# Mutations in a nanobody designed against a DinB-like protein

The target is a bacterial DinB-like domain-containing protein.

Target sequence: MLKRPSSEEYNPYFTGYISLVPEGNVTEHIASQLQVTTDLLSSLTDNEAVYRYAPEKWSLKEVIGHVTDTERVMSYRLLRISRGDTTPLPGFDQDELMKGAQYHEWSVSDLLQDYAAVRRATLTLLRGIPEEAWLRTGTVSDRNCSARALAYIIAGHELHHLNVIREKYLPATV

Starting nanobody, numbered sequentially along the chain: QVQLVESGGGLVQVGGSLRLSCVVSGSTFSNYLVGWYRQAPGKRREMVADITAAGEKEYAGSVKGRFTISRDNAKKTSYLQMNNVKPEDTGVYYCRLFSWNSYWGQGTQVTVSS

Predicted complex (target, then binder):
Amino acid sequence: MLKRPSSEEYNPYFTGYISLVPEGNVTEHIASQLQVTTDLLSSLTDNEAVYRYAPEKWSLKEVIGHVTDTERVMSYRLLRISRGDTTPLPGFDQDELMKGAQYHEWSVSDLLQDYAAVRRATLTLLRGIPEEAWLRTGTVSDRNCSARALAYIIAGHELHHLNVIREKYLPATV
Amino acid sequence: QVQLVESGGGLVQVGGSLRLSCVVSGSTFSNYLVGWYRQAPGKRREMVADITAAGEKEYAGSVKGRFTISRDNAKKTSYLQMNNVKPEDTGVYYCRLFSWNSYWGQGTQVTVSS
């Protein structure tokens, strides 16, 4: 039952994230990405991780924190929607969240601890979702959003940022 | 800070045409989904059209075949071409930018007269 969501289950804005998710069980993808992300980033020094590839862009530390923040919000939505809560949910402003976080001042070790803790909480949440609950739909910013679409967004949003990290940040760490 | 400014509204005769513009500042624009909405007096704001970053378009049934949404990423602008307008097209037209949040413009009035 946890199949790829149809296009009417989510705001088309998220198509680019969802399309990055490979075939197969999305919950297994989410679980395996913990190790992929940790392996990619655990050897970074704090000095390497303050890099910005342009003055107006986030530092690598801020990108890591943003992935964690977004998972917190998506898993919160997933909790409510999978439980049948139809209360309309707001969007969030990622730049306002970043200003309040000060992730640039965190160590890489602390950022990865936070990331891993959030991922582990997500995984235990996903294990408790009955098969029929994955199809439940709620409203975010006046648009449909199914529980399974949120799982795909968690996986795909992280994959998007891993691509950005590999392409824009890691080449400069030589 | 993301800001959206609509223009191009005004008076148009039944069967005529009008082009609305929405200029966006404070974002990269190219990653966002753009939507056009309208609100007639005493009614809820309703979706008219949207266009994804990849250029895929969707229309409300009431305007399909008459309205065309487009975008110019270099100018950070979306357009709504309104052809063969009808009295029920009268209202305030808003653009909306979707990401993890959504942002509204101030709106531009379109009035269809006989």
């Amino acid at each position: 039952m946890l199949k790829r969501p149809s296009s009417e289950e989510y705001n088309p804005y998220f198509t680019g994230y969802i399309s990055l998710v490979p075939e197969g069980n999305v919950t297994e993808h989410i679980a395996s990405q913990l190790q992929v992300t940790t392996d990619l980033l655990s050897s970074l020094t704090d000095n390497e991780a303050v890099y910005r590839y342009a003055p107006e862009k986030w530092s690598l530390k801020e990108v890591i924190g943003h992935v964690t923040d977004t998972e917190r919000v998506m898993s919160y939505r997933l909790l409510r929607i999978s439980r049948g809560d139809t209360t309309p949910l707001p969007g969030f402003d990622q730049d306002e969240l970043m200003k309040g976080a000060q992730y640039h001042e965190w160590s890489v070790s602390d950022l990865l601890q936070d990331y891993a803790a959030v991922r582990r909480a997500t995984l235990t949440l996903l294990r408790g979702i009955p098969e029929e609950a994955w199809l439940r739909t709620g409203t975010v910013s006046d648009r449909n959003c199914s529980a399974r679409a949120l799982a795909y967004i968690i996986a795909g949003h992280e994959l998007h940022h891993l691509n950005v990290i590999r392409e824009k940040y890691l080449p400069a760490t030589v | 800070q993301v800001q959206l400014v609509e223009s191009g509204g005004g008076l148009v005769q039944v069967g005529g045409s009008l082009r609305l513009s929405c200029v966006v500042s404070g974002s990269t624009f190219s990653n966002y989904l753009v939507g056009w909405y309208r609100q007639a007096p005493g009614k809820r704001r309703e979706m008219v059209a949207d266009i994804t970053a990849a250029g895929e378009k969707e229309y409300a049934g009431s305007v399909k075949g008459r309205f065309t949404i487009s975008r110019d990423n270099a100018k950070k602008t979306s357009y709504l071409q309104m052809n063969n307008v009808k009295p029920e097209d009268t209202g305030v037209y808003y653009c909306r930018l979707f990401s993890w949040n959504s942002y509204w413009g101030q709106g531009t009035q379109v009035t269809v007269s006989s």

All structures and effects on binding described here are computed from a model's assessment of the interface, and none is measured.

## CDR3 and the target loop at S141 to R143

The T28V, T52S, R96K variant of the binder is predicted to lose a great deal of affinity. In the starting design, R96 in CDR3 forms a salt bridge with target D142 and a hydrogen bond to the backbone of target S141. Binder T52 only grazes target P12, and T28 makes no steady contact. Lysine keeps the charge but lacks arginine's broad array of hydrogen-bond donors, which makes R96K a plausible cause, although it is not isolated and the variant cannot be placed reliably.

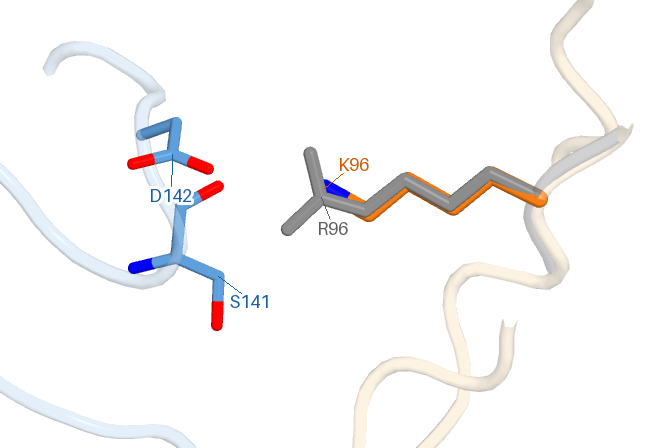
R96K laid onto the parent's pose near target S141 and D142, with the old side chain in gray, the new one in orange and target residues in blue. Only one of the repeated predictions is pictured each time, with dashes for its possible hydrogen bonds; the text counts only contacts that most of the models share.

The predicted effect of V34I, A54F and F98Y on binding, judged against the parent sequence (the best design so far), is a reduction. Of these binder positions, only F98 contacts the target in the parent, lying against R143. The added hydroxyl may be hard to accommodate there, but the new binding geometry is uncertain and the other two mutations could contribute.

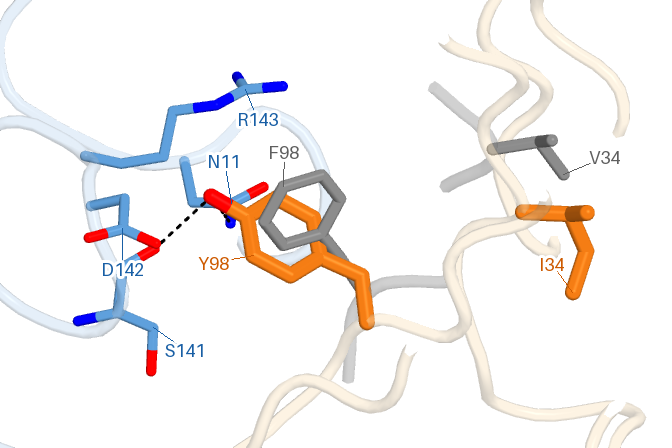
F98Y and V34I, shown with target N11, S141, D142 and R143.

## The hydrophobic pocket and its surroundings

The binder bearing W100F is expected to hold the target about as well as the parent sequence. Binder W100 sits in a largely hydrophobic pocket formed by target F14, Y17, T70, M74, F92, I153 and H157, and hydrogen-bonds to target Q94. Phenylalanine gives up that bond and the I153 contact but keeps the other packing and the main-chain hydrogen bond with F92. A smaller aromatic ring appears sufficient, though the mutation is not adopted here.

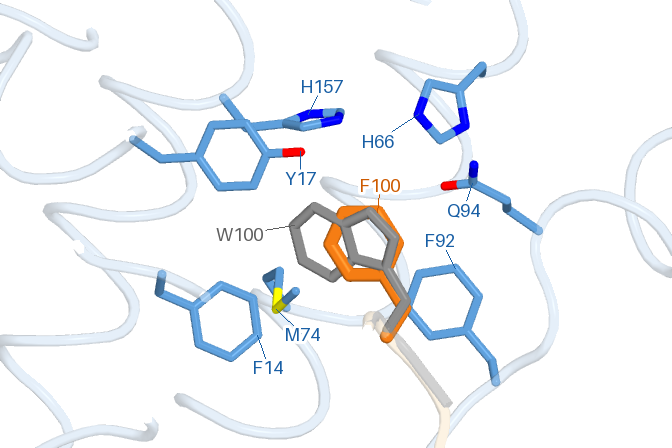
W100F among target F14, Y17, H66, M74, F92, Q94 and H157.

If the binder acquires L33A, the complex is predicted to be less stable. L33, in CDR1, rests against target P12 and Y13, whose rings offer a good surface for a branched hydrocarbon. Alanine is probably too short to cover them, although the variant yields no dependable structure to confirm this.

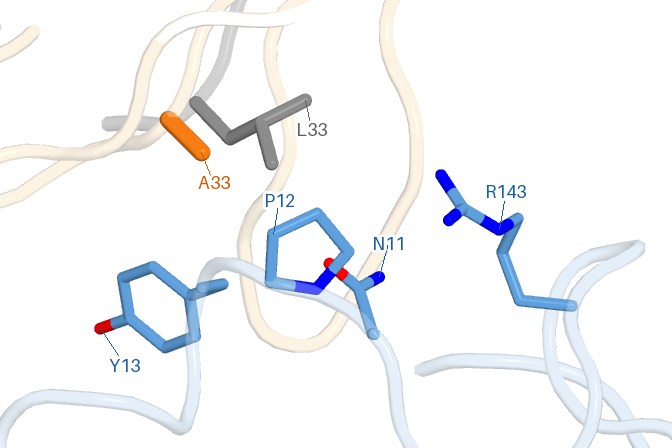
L33A, shown with target N11, P12, Y13 and R143.

As a result of T28N, D50L and N101R, much of the predicted affinity is lost. Binder T28 has no regular partner, but D50 in CDR2 forms a salt bridge with target R143, which leucine cannot do. Binder N101 lies against target G91 and F92 and shares a main-chain hydrogen bond with F92, a close approach that may not suit a long arginine. Either change could be responsible, and the unresolved complex does not distinguish them.

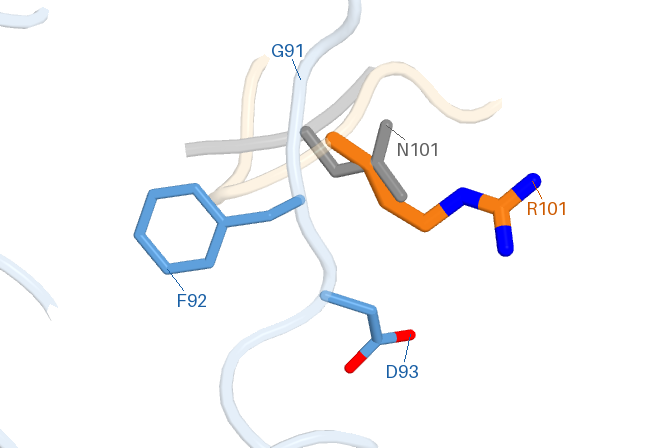
N101R laid onto the parent's pose beside target G91, F92 and D93.

## Contacts with target Y13 and S141

The Y32L variant loses affinity in the prediction. Y32, in CDR1, makes only marginal contact with target Y13, so direct contacts do little to explain the result, and the variant has no well-defined position on the target. The tyrosine may instead help to shape the binder's own loops.

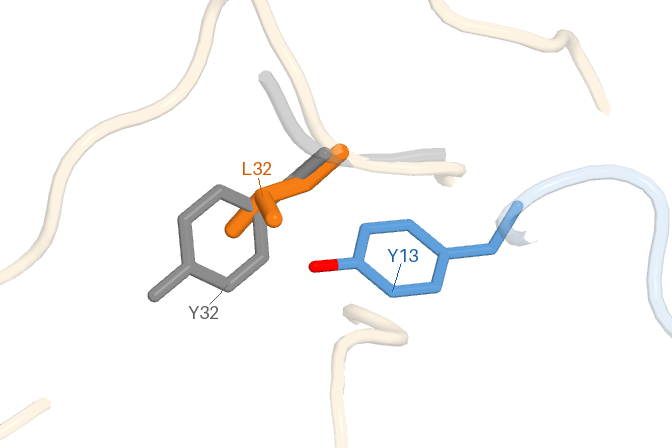
Y32L next to target Y13.

The computed effect of S102N, relative to the parent sequence, is a large reduction in binding. S102, in CDR3, merely brushes target S141, and the asparagine variant cannot be placed with confidence. So slight a contact does not account for the loss. One possibility is that the larger amide crowds the target loop or alters the conformation of CDR3.

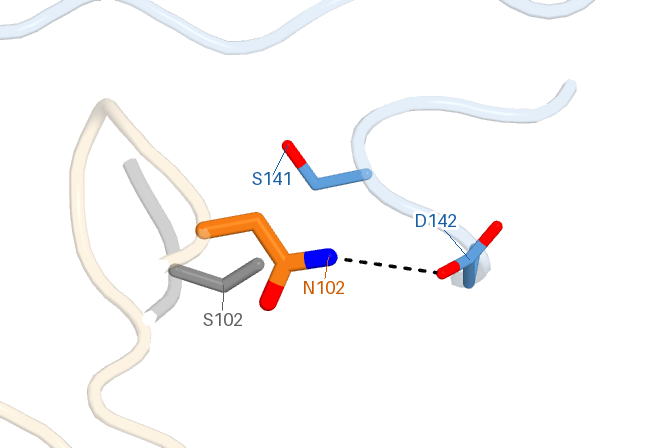
S102N near target S141 and D142.

The binder bearing Y32H is predicted to bind less well than the parent sequence, which is still the starting design. No reliable geometry shows whether histidine keeps the light contact with target Y13. Since both an aliphatic side chain and a smaller polar ring fall short, the position may need tyrosine's particular size and shape.

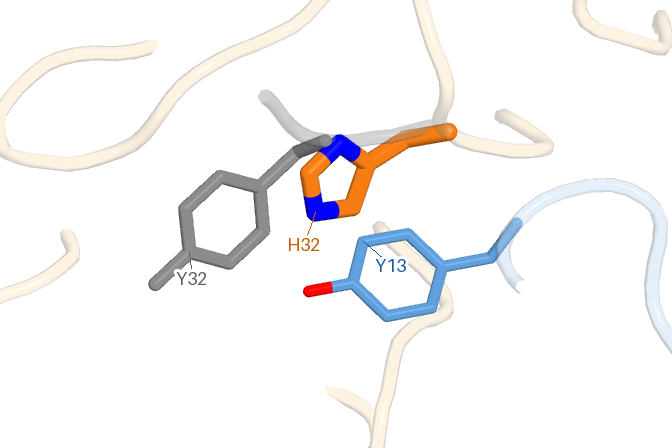
Y32H next to target Y13.

## The CDR3 tip and the target loop at G91 to D93

With N101T in the binder, the complex is expected to be more stable, and this design becomes the parent sequence. Threonine keeps the contacts with target G91 and F92 and adds one with D93, although the main-chain hydrogen bond from this position to F92 is no longer seen.

Other contacts shift as well. Binder F98 moves from target R143 to Y13 and F14, while binder R96 loses its salt bridge with target D142 and comes near the like-charged R143. The new aromatic packing may outweigh these apparent electrostatic costs.

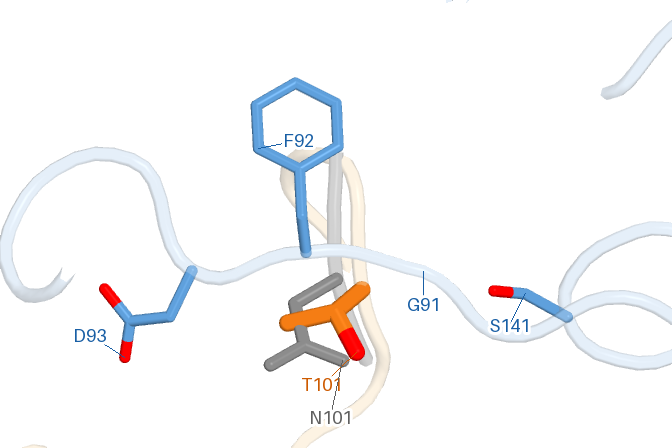
N101T, shown with target G91, F92, D93 and S141.

As a result of T101V, predicted affinity falls sharply. Binder T101 lies along target G91, F92 and D93, whereas the valine variant has no trustworthy arrangement on the target. The two side chains have nearly the same shape, with a methyl replacing the hydroxyl. This suggests that polarity matters here, although no hydrogen bond from that hydroxyl to the target is seen.

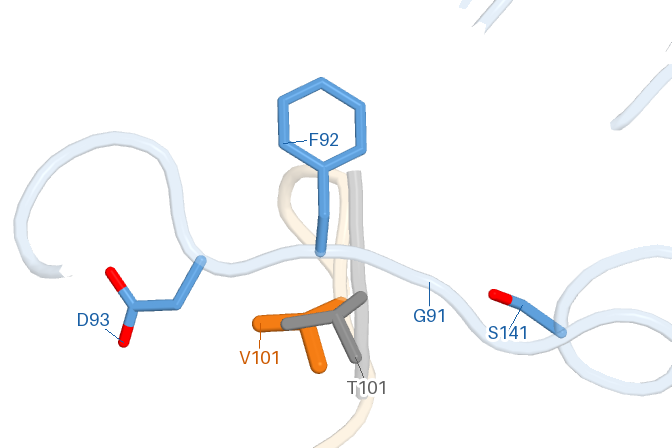
T101V, shown with target G91, F92, D93 and S141.

The W100F variant of the T101-containing parent gains predicted affinity and is carried forward. Phenylalanine keeps the main-chain bond with target F92 and the packing against F14, Y17, T70, M74 and F92. It leaves target I153 and H157, touches Q94 without a hydrogen bond, and newly reaches Y13. The same mutation is neutral alongside N101, so its value depends on the neighboring residue. T101 may seat the loop in a way that better suits the smaller ring.

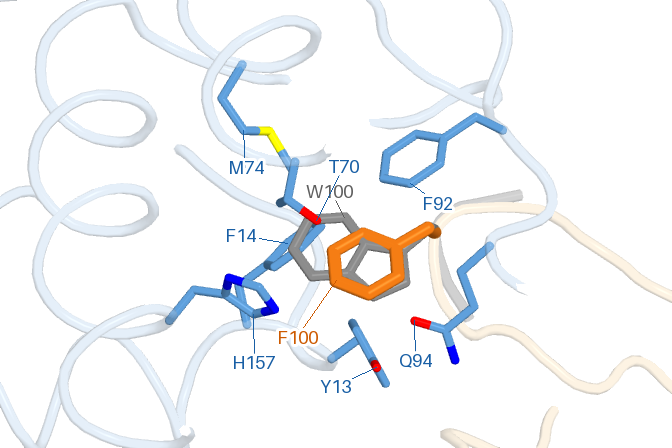
W100F among target Y13, F14, T70, M74, F92, Q94 and H157.

## CDR1, CDR2 and the patch at target P12 and Y13

The modelled effect of N31M, Y32M and L33W on binding is a large reduction. In the parent sequence, binder N31 and Y32 skim target Y13, and L33 sits against P12 and Y13. Tryptophan may be too bulky where alanine seems too small, and replacing Y32 is already unfavorable in two single mutants. The variant's placement is uncertain, and the loss cannot be assigned to any one mutation.

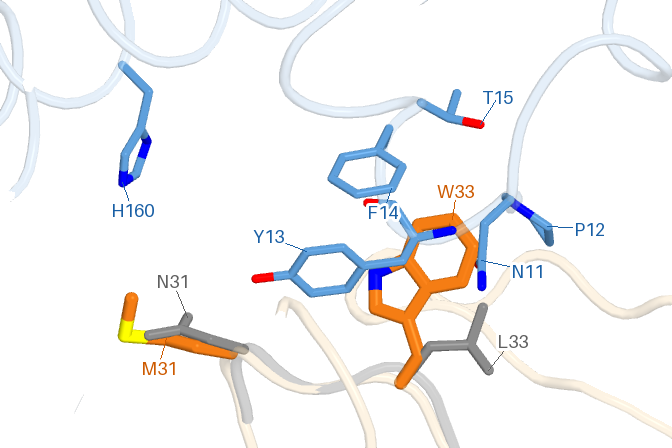
L33W and N31M laid onto the parent's pose near target N11, P12, Y13, F14, T15 and H160.

The binder bearing E58Y is predicted to bind more tightly than the parent sequence and replaces it. E58, in CDR2, forms a salt bridge with target R143, whereas tyrosine lies against target P12. Binder Y37, in the framework, gains a hydrogen bond to R143, and binder Y103 loses its packing against target D93. Aromatic rings pair well with proline, and the lost salt bridge may be affordable because R143 has other partners in binder D50 and Y37.

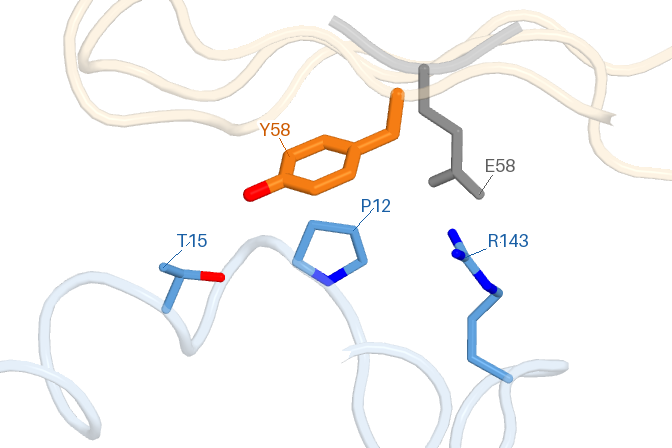
E58Y, shown with target P12, T15 and R143.

## CDR3 between target D93 and Y13

Once the binder acquires K57T, S102A and Y103W, the complex is computed to be more stable, and all three mutations enter the parent sequence. At binder position 103, a hydrogen bond to target D93 gives way to packing of the larger indole against the same residue. A102 loses serine's faint contact with target S141, and position 57 in CDR2 has no steady contact before or after.

The individual contributions are unknown. Taken with S102N, however, the result is consistent with position 102 needing a small side chain more than a polar one.

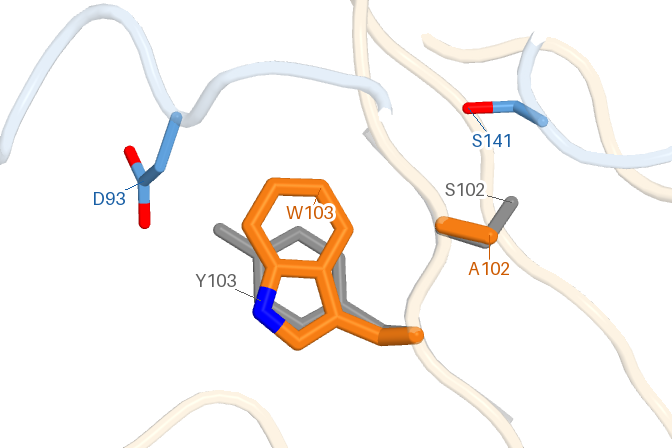
Y103W and S102A near target D93 and S141.

As a result of T101S, predicted affinity is lost. Serine stays against target F92 and D93 and restores the main-chain bond to F92, but no longer contacts G91. Binder F98 leaves target N11 and Y13 for R143, binder R96 recovers its salt bridge with target D142, and binder F100 reaches target H66.

This partly reverses the rearrangement seen with N101T. Threonine outperforms asparagine, valine and serine in their respective comparisons, which suggests that the position benefits from having both a hydroxyl and a branch close to the backbone.

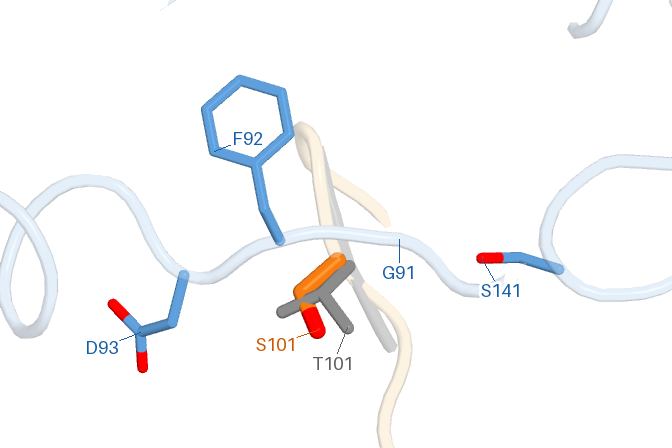
T101S, shown with target G91, F92, D93 and S141.

The F98W variant is predicted to lose affinity by a wide margin. Binder F98 fits among target N11, Y13, F14 and S141, while tryptophan contacts only S141 and R143. The hydrogen bonds from binder R96 to the target S141 backbone and from binder S99 to target Y13 also disappear. In return, R96 regains its salt bridge with target D142, F100 reaches target H157, and T101 forms a main-chain bond with target F92, but these gains do not compensate. The indole is probably too large for the site beside Y13 and F14.

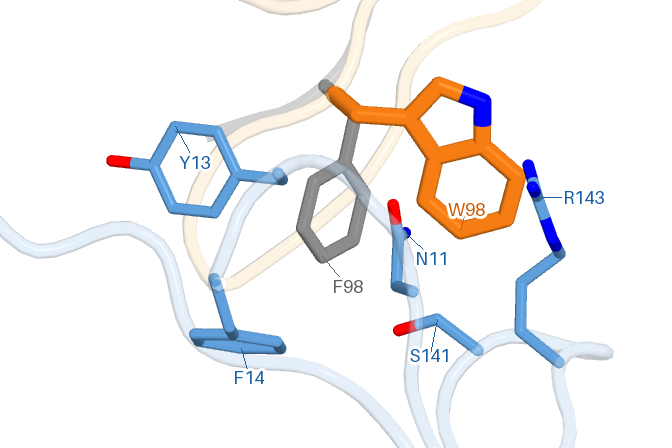
F98W, shown with target N11, Y13, F14, S141 and R143.

The expected effect of S99R on binding is roughly neutral, and the parent sequence is retained. Binder S99 both touches and hydrogen-bonds to target Y13, and arginine keeps the contact without the bond. Either that bond contributes little or the longer side chain makes up for it.

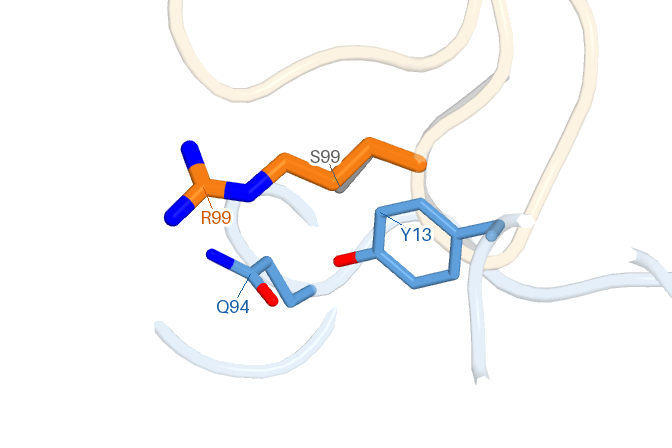
S99R near target Y13 and Q94.

## The interface as a whole

The best design overall carries K57T, E58Y, W100F, N101T, S102A and Y103W. Its interface is modelled with confidence, and it is predicted to bind far better than the starting design.

Final sequence: QVQLVESGGGLVQVGGSLRLSCVVSGSTFSNYLVGWYRQAPGKRREMVADITAAGETYYAGSVKGRFTISRDNAKKTSYLQMNNVKPEDTGVYYCRLFSFTAWWGQGTQVTVSS

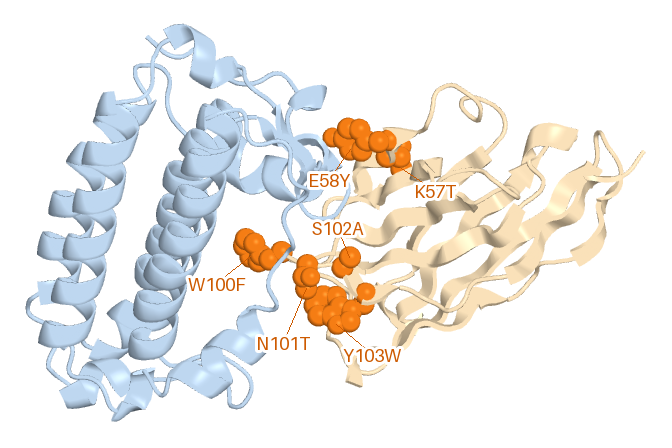
The whole final complex, with the target in pale blue, the binder in pale orange and the side chains that differ from the start as orange spheres.

The predictions favor a binder whose CDR3 presents two aromatic rings to the target. One, at position 100, fills the pocket lined by target F14, Y17, T70, M74 and F92 while its backbone pairs with F92. Tryptophan serves there, but phenylalanine is preferred once position 101 is threonine. The other, F98, lies against target Y13 and F14 in the better designs. Beside them, T101 suits the target loop from G91 to D93, and a small residue at 102 with tryptophan at 103 is favored as part of a group that includes T57. Position 99 accepts serine or arginine.

Outside CDR3, the favored design covers target P12 with binder L33, T52 and Y58, keeps Y32, and meets target R143 with the acidic D50 and a hydrogen bond from Y37. It also retains the hydrogen bond from binder R96 to the target S141 backbone.

The predictions disfavor shortening L33, replacing Y32 with leucine or histidine, enlarging F98, placing valine or serine at 101, and placing asparagine at 102. R96K and D50L also warrant caution, although each appears only alongside other mutations. More salt bridges do not guarantee better predicted binding to this target, since two of the improvements give one up while gaining ring packing on the patch from P12 to F14.